The starting design is a 70-residue, three-helix minibinder against a flavodoxin family protein from Eubacteriales.

Target sequence: MKTGIIVYSHTGHTKQAAELLLDSLRARGRDCELLEVTVSNPKPEANASRIQWTNKPDVEAFDQVVFASPVWGFSLSGVMKAYLESLSSLKGKKVSLFVTHQLPLPWMGGNAAVRQMKKICEDRGGQISAHAVVSWGEKRREQDLAAMVSRLS

Starting design: MSPIEKLAKLIRKLYKEYKKEDGEGPDISEKELKKLAEEVVEQAKKSPNFEGVKLDEEEVAEMLRKILKN

The binder sits mainly on two target loops, one carrying W72 and F74 and the other running from Q102 to M108. From binder helix 1, L7, L10 and I11 meet target F74, while I11, L14, Y15 and Y18 surround target W107. From helix 2, V40, Q43 and A44 also meet F74, L36 rests on target P104, L105 and M108, and K46 reaches target W72. Salt bridges join binder E17 and E21 to target R115, and binder E32 to target K139.

All structures and binding effects here come from modelling, and none has been tested experimentally. Each round mutates the working design, the best one so far.

## Round 1: position 39

The mutation is E to L at position 39, in helix 2, where the glutamate grazes target Q102, L103 and P104. Introduced into this binder, it is predicted to be a large improvement for binding, and the variant becomes the working design.

The leucine touches the same residues just as lightly, while binder Q43 gains a hydrogen bond to the backbone of target G73. The gain may come from removing a charge beside a largely nonpolar patch.

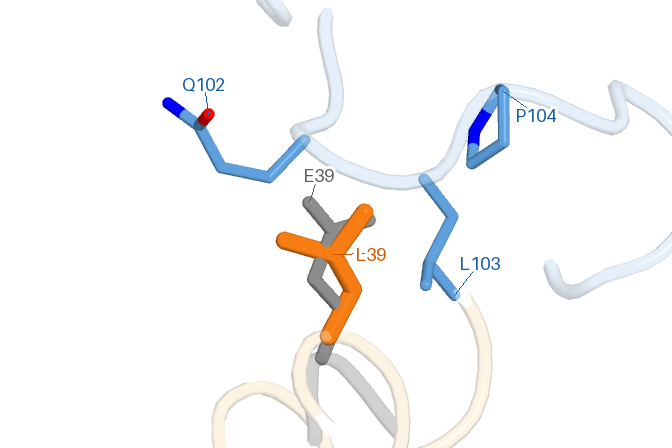
E to L at position 39 beside target Q102, L103 and P104, with the old side chain gray, the new one orange and target residues blue. In every panel, a dashed line is a polar contact in that particular model; only those that persist from model to model count as bonds in the text.

## Round 2: position 64

L to I at position 64 alters a helix 3 residue that just brushes target M108. Compared with the working design, it produces equivalent predicted binding and is not kept.

The isoleucine has no steady target contact, and binder L14 loses touch with target W107. A conservative swap at the fringe seems to matter little.

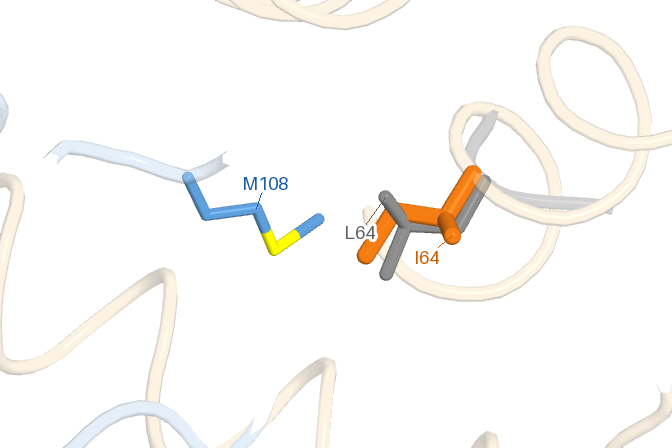
L to I at position 64, with target M108.

## Round 3: positions 40, 43 and 44

Helix 2 takes V to L at position 40, Q to Y at 43 and A to E at 44. All three original residues lie against target F74; V40 also touches target M108, and Q43 bonds to target G73. Under these mutations, the interface is expected to become much weaker, so they are dropped.

The variant has no reliable modelled placement. Three larger side chains, one charged, may overcrowd the space around F74.

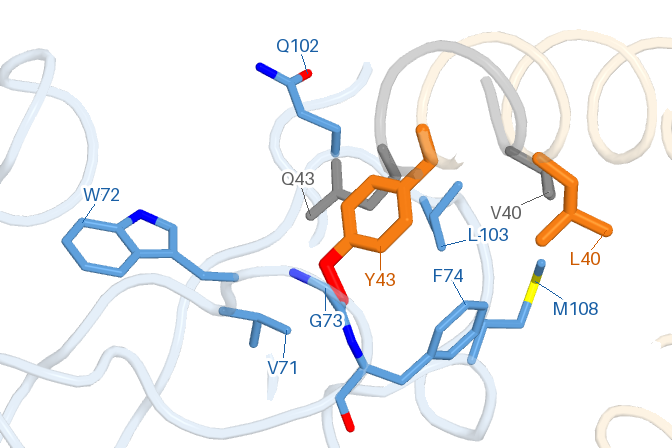
Q to Y at position 43 and V to L at 40, with target residues including G73, F74, L103 and M108.

## Round 4: positions 17 and 26

E to F at position 17 replaces a salt-bridge partner of target R115, and P to L at 26 replaces a loop residue resting on target L105. The variant is predicted to perform worse than the working design and is set aside.

F17 lies against R115, and L26 touches target W107 instead of L105. Losing the proline may loosen the binder's loop, or phenylalanine may suit the charged rim poorly; the round cannot separate the two.

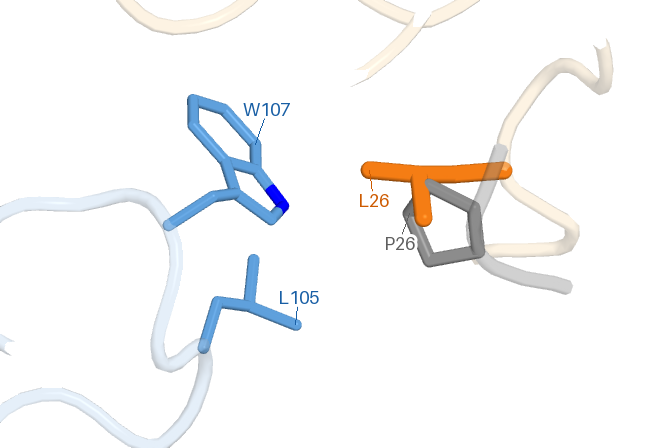
P to L at position 26, with target L105 and W107.

## Round 5: positions 10, 43 and 46

The mutations are L to D at position 10, Q to D at 43 and K to Y at 46. L10 touches target F74, Q43 contacts target G73, F74 and L103, and K46 lies on target W72 with a backbone hydrogen bond. Together they are a large predicted setback for binding and are discarded.

D43 bonds to the backbone of G73 and F74, and Y46 bonds to target H10 while touching target P44 and W72. However, D10 and binder A44 both lose F74. Trading hydrophobic cover on that ring for charge plausibly outweighs the new bonds.

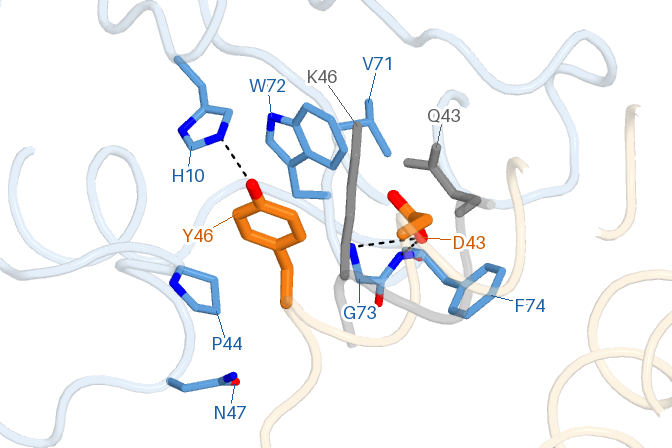
Q to D at position 43 and K to Y at 46, with target residues including H10, W72, G73 and F74.

## Round 6: positions 14, 17 and 46

This round combines L to F at position 14, E to P at 17 and K to I at 46. The old residues contact target W107 and M108, R115, and W72, respectively. The combination produces much looser computed binding, and the working design stands.

F14 adds target F74 to its contacts as binder I11 loses it, I46 touches target W72 and G73 without the hydrogen bond, and P17 has no steady partner. Proline is a natural suspect because it disrupts helical hydrogen bonding, though its effect is not isolated.

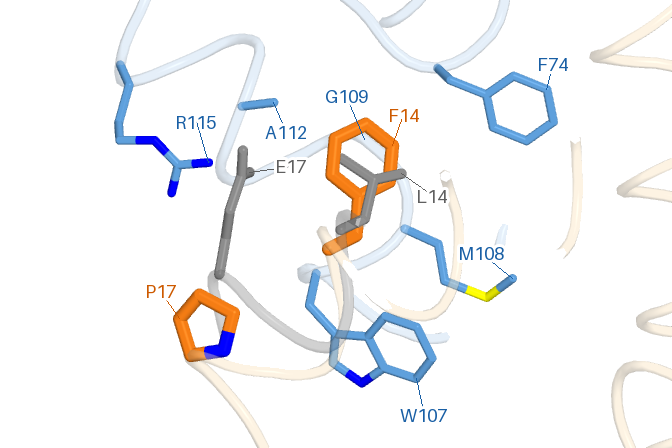
L to F at position 14 and E to P at 17, with target residues including F74, W107, M108 and R115.

## Round 7: position 15

Y to A at position 15 shortens a helix 1 side chain lying against target W107. The interface is predicted to become weaker, so the tyrosine stays.

The alanine still touches W107, and binder L14 gains target F74. A methyl group probably covers too little of the tryptophan to replace an aromatic ring.

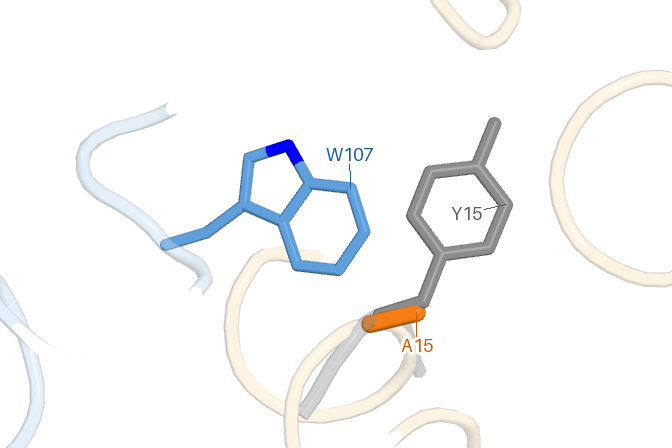
Y to A at position 15, with target W107.

## Round 8: positions 18 and 36

Y to F at position 18 changes another neighbor of target W107, and L to A at 36 trims the residue on target P104, L105 and M108. In the modelling, the variant performs far worse than the working design and is dropped.

No dependable pose emerges. The shorter residue at 36 may leave a hollow that nothing in this variant fills, but the missing tyrosine hydroxyl could also matter.

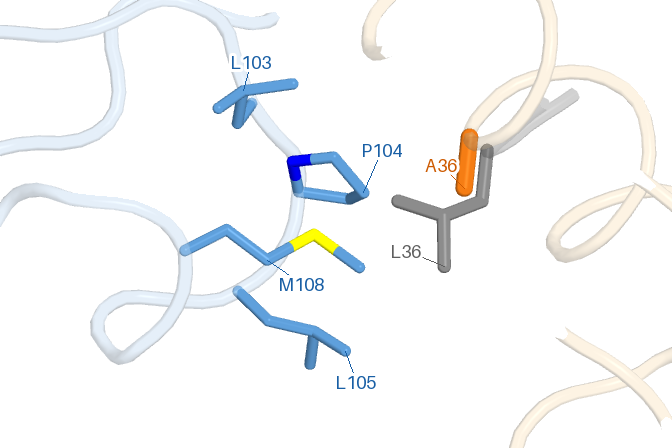
L to A at position 36, with target L103, P104, L105 and M108.

## Round 9: positions 15, 18 and 46

The mutations are Y to H at position 15, Y to A at 18 and K to N at 46. Both tyrosines flank target W107, and the lysine meets target W72. The set is a predicted setback for binding and is not adopted.

All three replacements keep their partners, but binder P26 loses target L105. Thinner cover over W107 is the likely cost, in line with round 7.

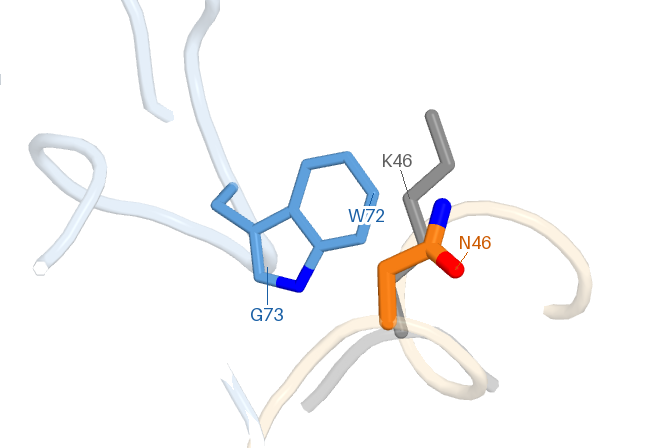
K to N at position 46, with target W72 and G73.

## Round 10: positions 43 and 47

Q to E at position 43 is paired with S to N at 47, in the loop after helix 2. The glutamine bonds to target G73 and touches target F74 and L103, while the serine only skims G73. The pair produces tighter predicted binding and enters the working design.

E43 hydrogen-bonds to the backbone of both G73 and F74, N47 bonds to that of G73, and binder L14 gains F74. A carboxylate suits exposed backbone NH groups, and asparagine reaches farther than serine. Better bonding to this loop probably helps, though neither mutation can be credited alone.

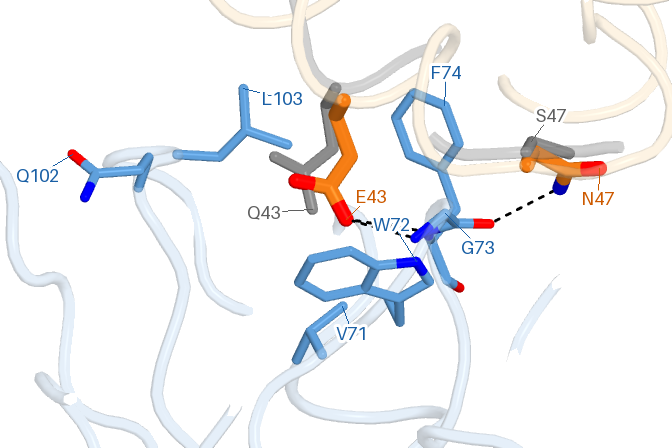
Q to E at position 43 and S to N at 47, with target residues including G73, F74 and L103.

## Round 11: position 46

K to N at position 46 is tried alone, replacing the lysine on target W72. The interface is expected to become neither stronger nor weaker, and the lysine is retained.

Asparagine preserves both the contact and the backbone hydrogen bond, so the charge appears dispensable. This also points to the tyrosine replacements as the cause in round 9.

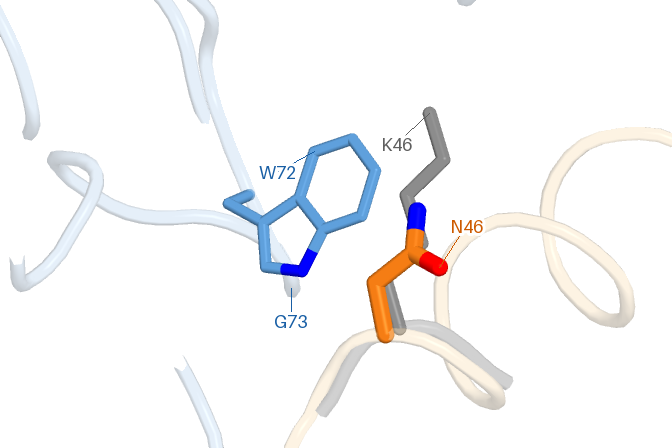
K to N at position 46, with target W72 and G73.

## Round 12: positions 46 and 48

K to R at position 46 again changes the partner of target W72, and P to L at 48 changes a loop residue barely reaching target E45. The variant is predicted to perform on par with the working design, which stays unchanged.

R46 touches W72 without the hydrogen bond, L48 brushes target A46, and binder V40 loses target F74. Both mutated sites seem fairly tolerant.

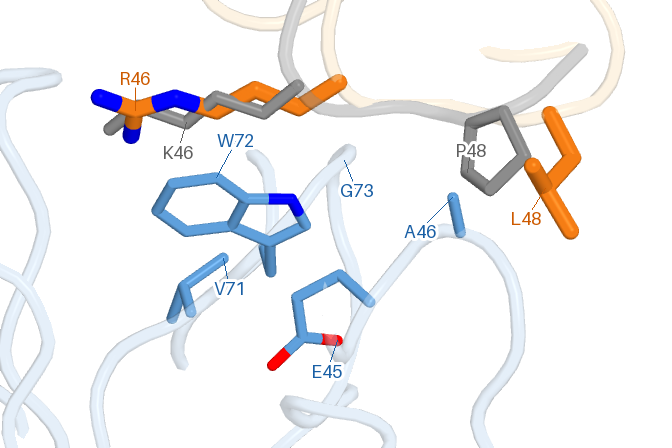
K to R at position 46 and P to L at 48, with target residues including E45, A46 and W72.

## Round 13: positions 15 and 48

Y to N at position 15 replaces a ring on target W107, and P to G at 48 replaces the proline near target E45. The pair is a large predicted setback for binding and is left behind.

The modelled binder finds no trustworthy position. A small polar residue probably serves W107 poorly, and glycine may add unhelpful loop flexibility.

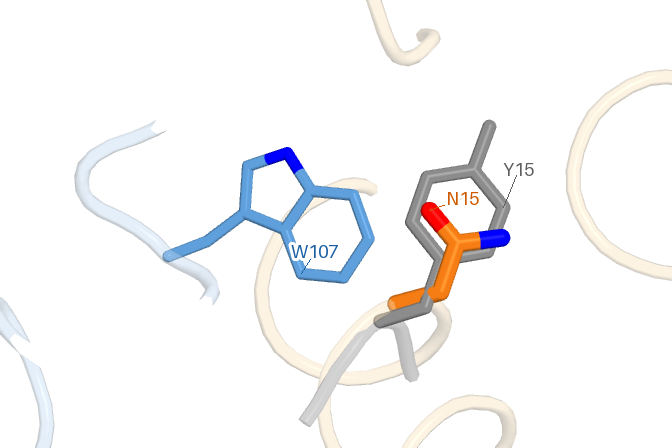
Y to N at position 15, with the variant laid onto the earlier design's pose beside target W107.

## Round 14: positions 15, 36 and 48

The mutations are Y to D at position 15, L to F at 36 and P to D at 48. Y15 touches target W107, L36 spans target P104, L105 and M108, and P48 grazes target E45. They produce much looser predicted binding and are not kept.

D15 still meets W107, F36 keeps only P104, and D48 has no steady contact. Binder Y18 gains target N111, but binder V40 loses target F74 and M108. A charge against W107 and an awkwardly bulky ring at 36 could both contribute.

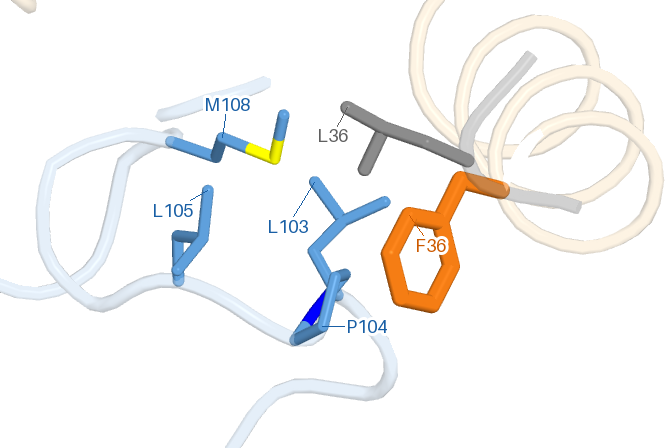
L to F at position 36, with target L103, P104, L105 and M108.

## Round 15: positions 11, 17 and 36

This round brings I to F at position 11, E to R at 17 and L to A at 36. I11 touches target F74 and W107, E17 pairs with target R115, and L36 covers target P104, L105 and M108. The interface is predicted to become stronger, and all three join the working design.

F11 spans F74, W107 and M108, while A36 keeps only P104. Binder E32 adds P104 and a salt bridge to target R140, and binder L39 settles against target Q102. Binder L14 loses F74 and M108. R17 lies against R115 despite their like charges, and the bridge from binder E21 also disappears, so neither bridge to R115 seems essential.

The larger F11 may fill space that A36 vacates, which would explain the contrast with round 8. No variant isolates any of the three.

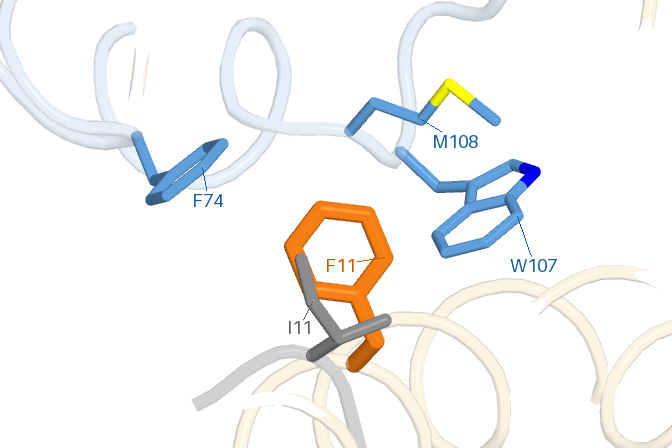
I to F at position 11, with target F74, W107 and M108.

## Round 16: positions 11, 29 and 48

F to I at position 11 comes with S to M at 29 and P to L at 48. F11 contacts target F74, W107 and M108, the loop residue S29 brushes target K139, and P48 now has no steady contact. The variant is predicted to perform far worse than the working design and is discarded.

Its placement is unreliable. As in round 8, I11 is paired with A36, which may leave the interface underfilled. Leucine at 48 was tolerated in round 12, but the methionine's part is unknown.

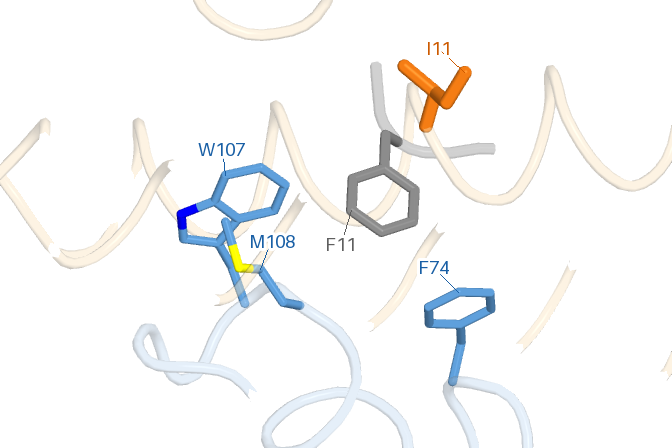
F to I at position 11, with the variant laid onto the earlier design's pose beside target F74, W107 and M108.

## Round 17: positions 16, 23 and 46

The mutations are K to R at position 16, G to D at 23 and K to N at 46. Of the old residues, only K46 steadily touches the target, at W72. The set is a predicted setback for binding and is not adopted.

R16 stays out of steady contact, D23 skims target N111, and N46 keeps W72. These contacts do not explain the decline. Since N46 was neutral in round 11, one possibility is that the binder's loop needs glycine's flexibility at 23.

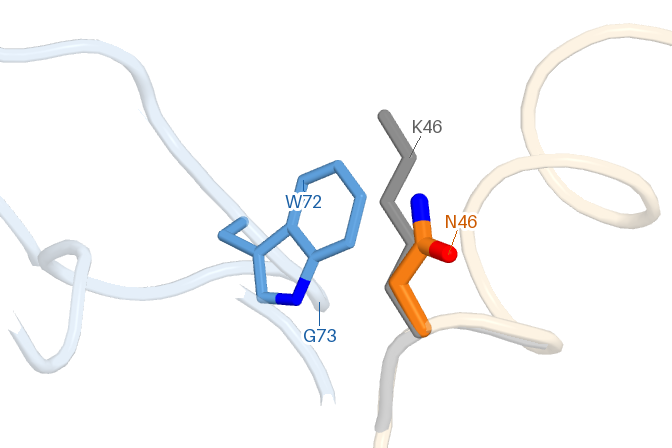
K to N at position 46, with target W72 and G73.

## The resulting design

The best design overall comes from round 15 and carries F11, R17, A36, L39, E43 and N47. It has a confidently modelled interface and is predicted to bind far better than the starting design.

Final design: MSPIEKLAKLFRKLYKRYKKEDGEGPDISEKELKKAAELVVEEAKKNPNFEGVKLDEEEVAEMLRKILKN

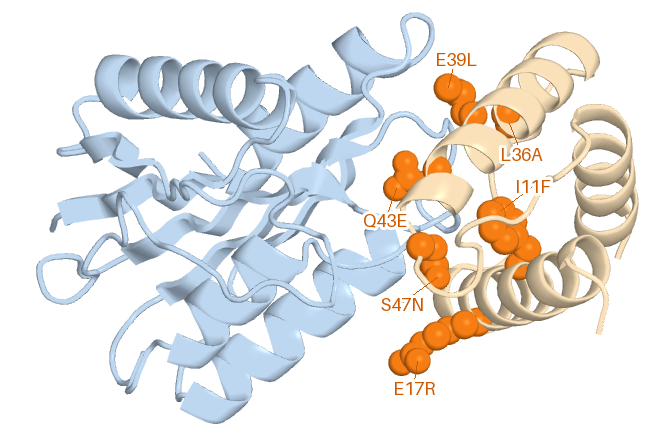
The whole final complex, with the target pale blue, the binder pale orange and side chains that differ from the start as orange spheres.

## What the target wants

The predictions favor close hydrophobic cover over target F74 and W107. Binder L7, L10, V40 and A44 enclose F74, aromatic Y15 and Y18 flank W107, and F11 bridges the two while reaching M108. Alanine at binder position 36 is favored only in the combination that includes F11. Beside target Q102 and L103, leucine at 39 is clearly preferred to glutamate.

Polar side chains fit best at the edges, with binder E43 and N47 bonding to the target backbone around G73, and binder E32 pairing with target K139 and R140. Binder position 46 accepts several polar residues, and position 17 need not be acidic.

The predictions argue against small or polar replacements for binder Y15. On the less direct evidence of combined mutations, they also disfavor charge at binder positions 10 and 44, crowding helix 2 against F74, proline within helix 1, and shrinking position 36 without added bulk nearby.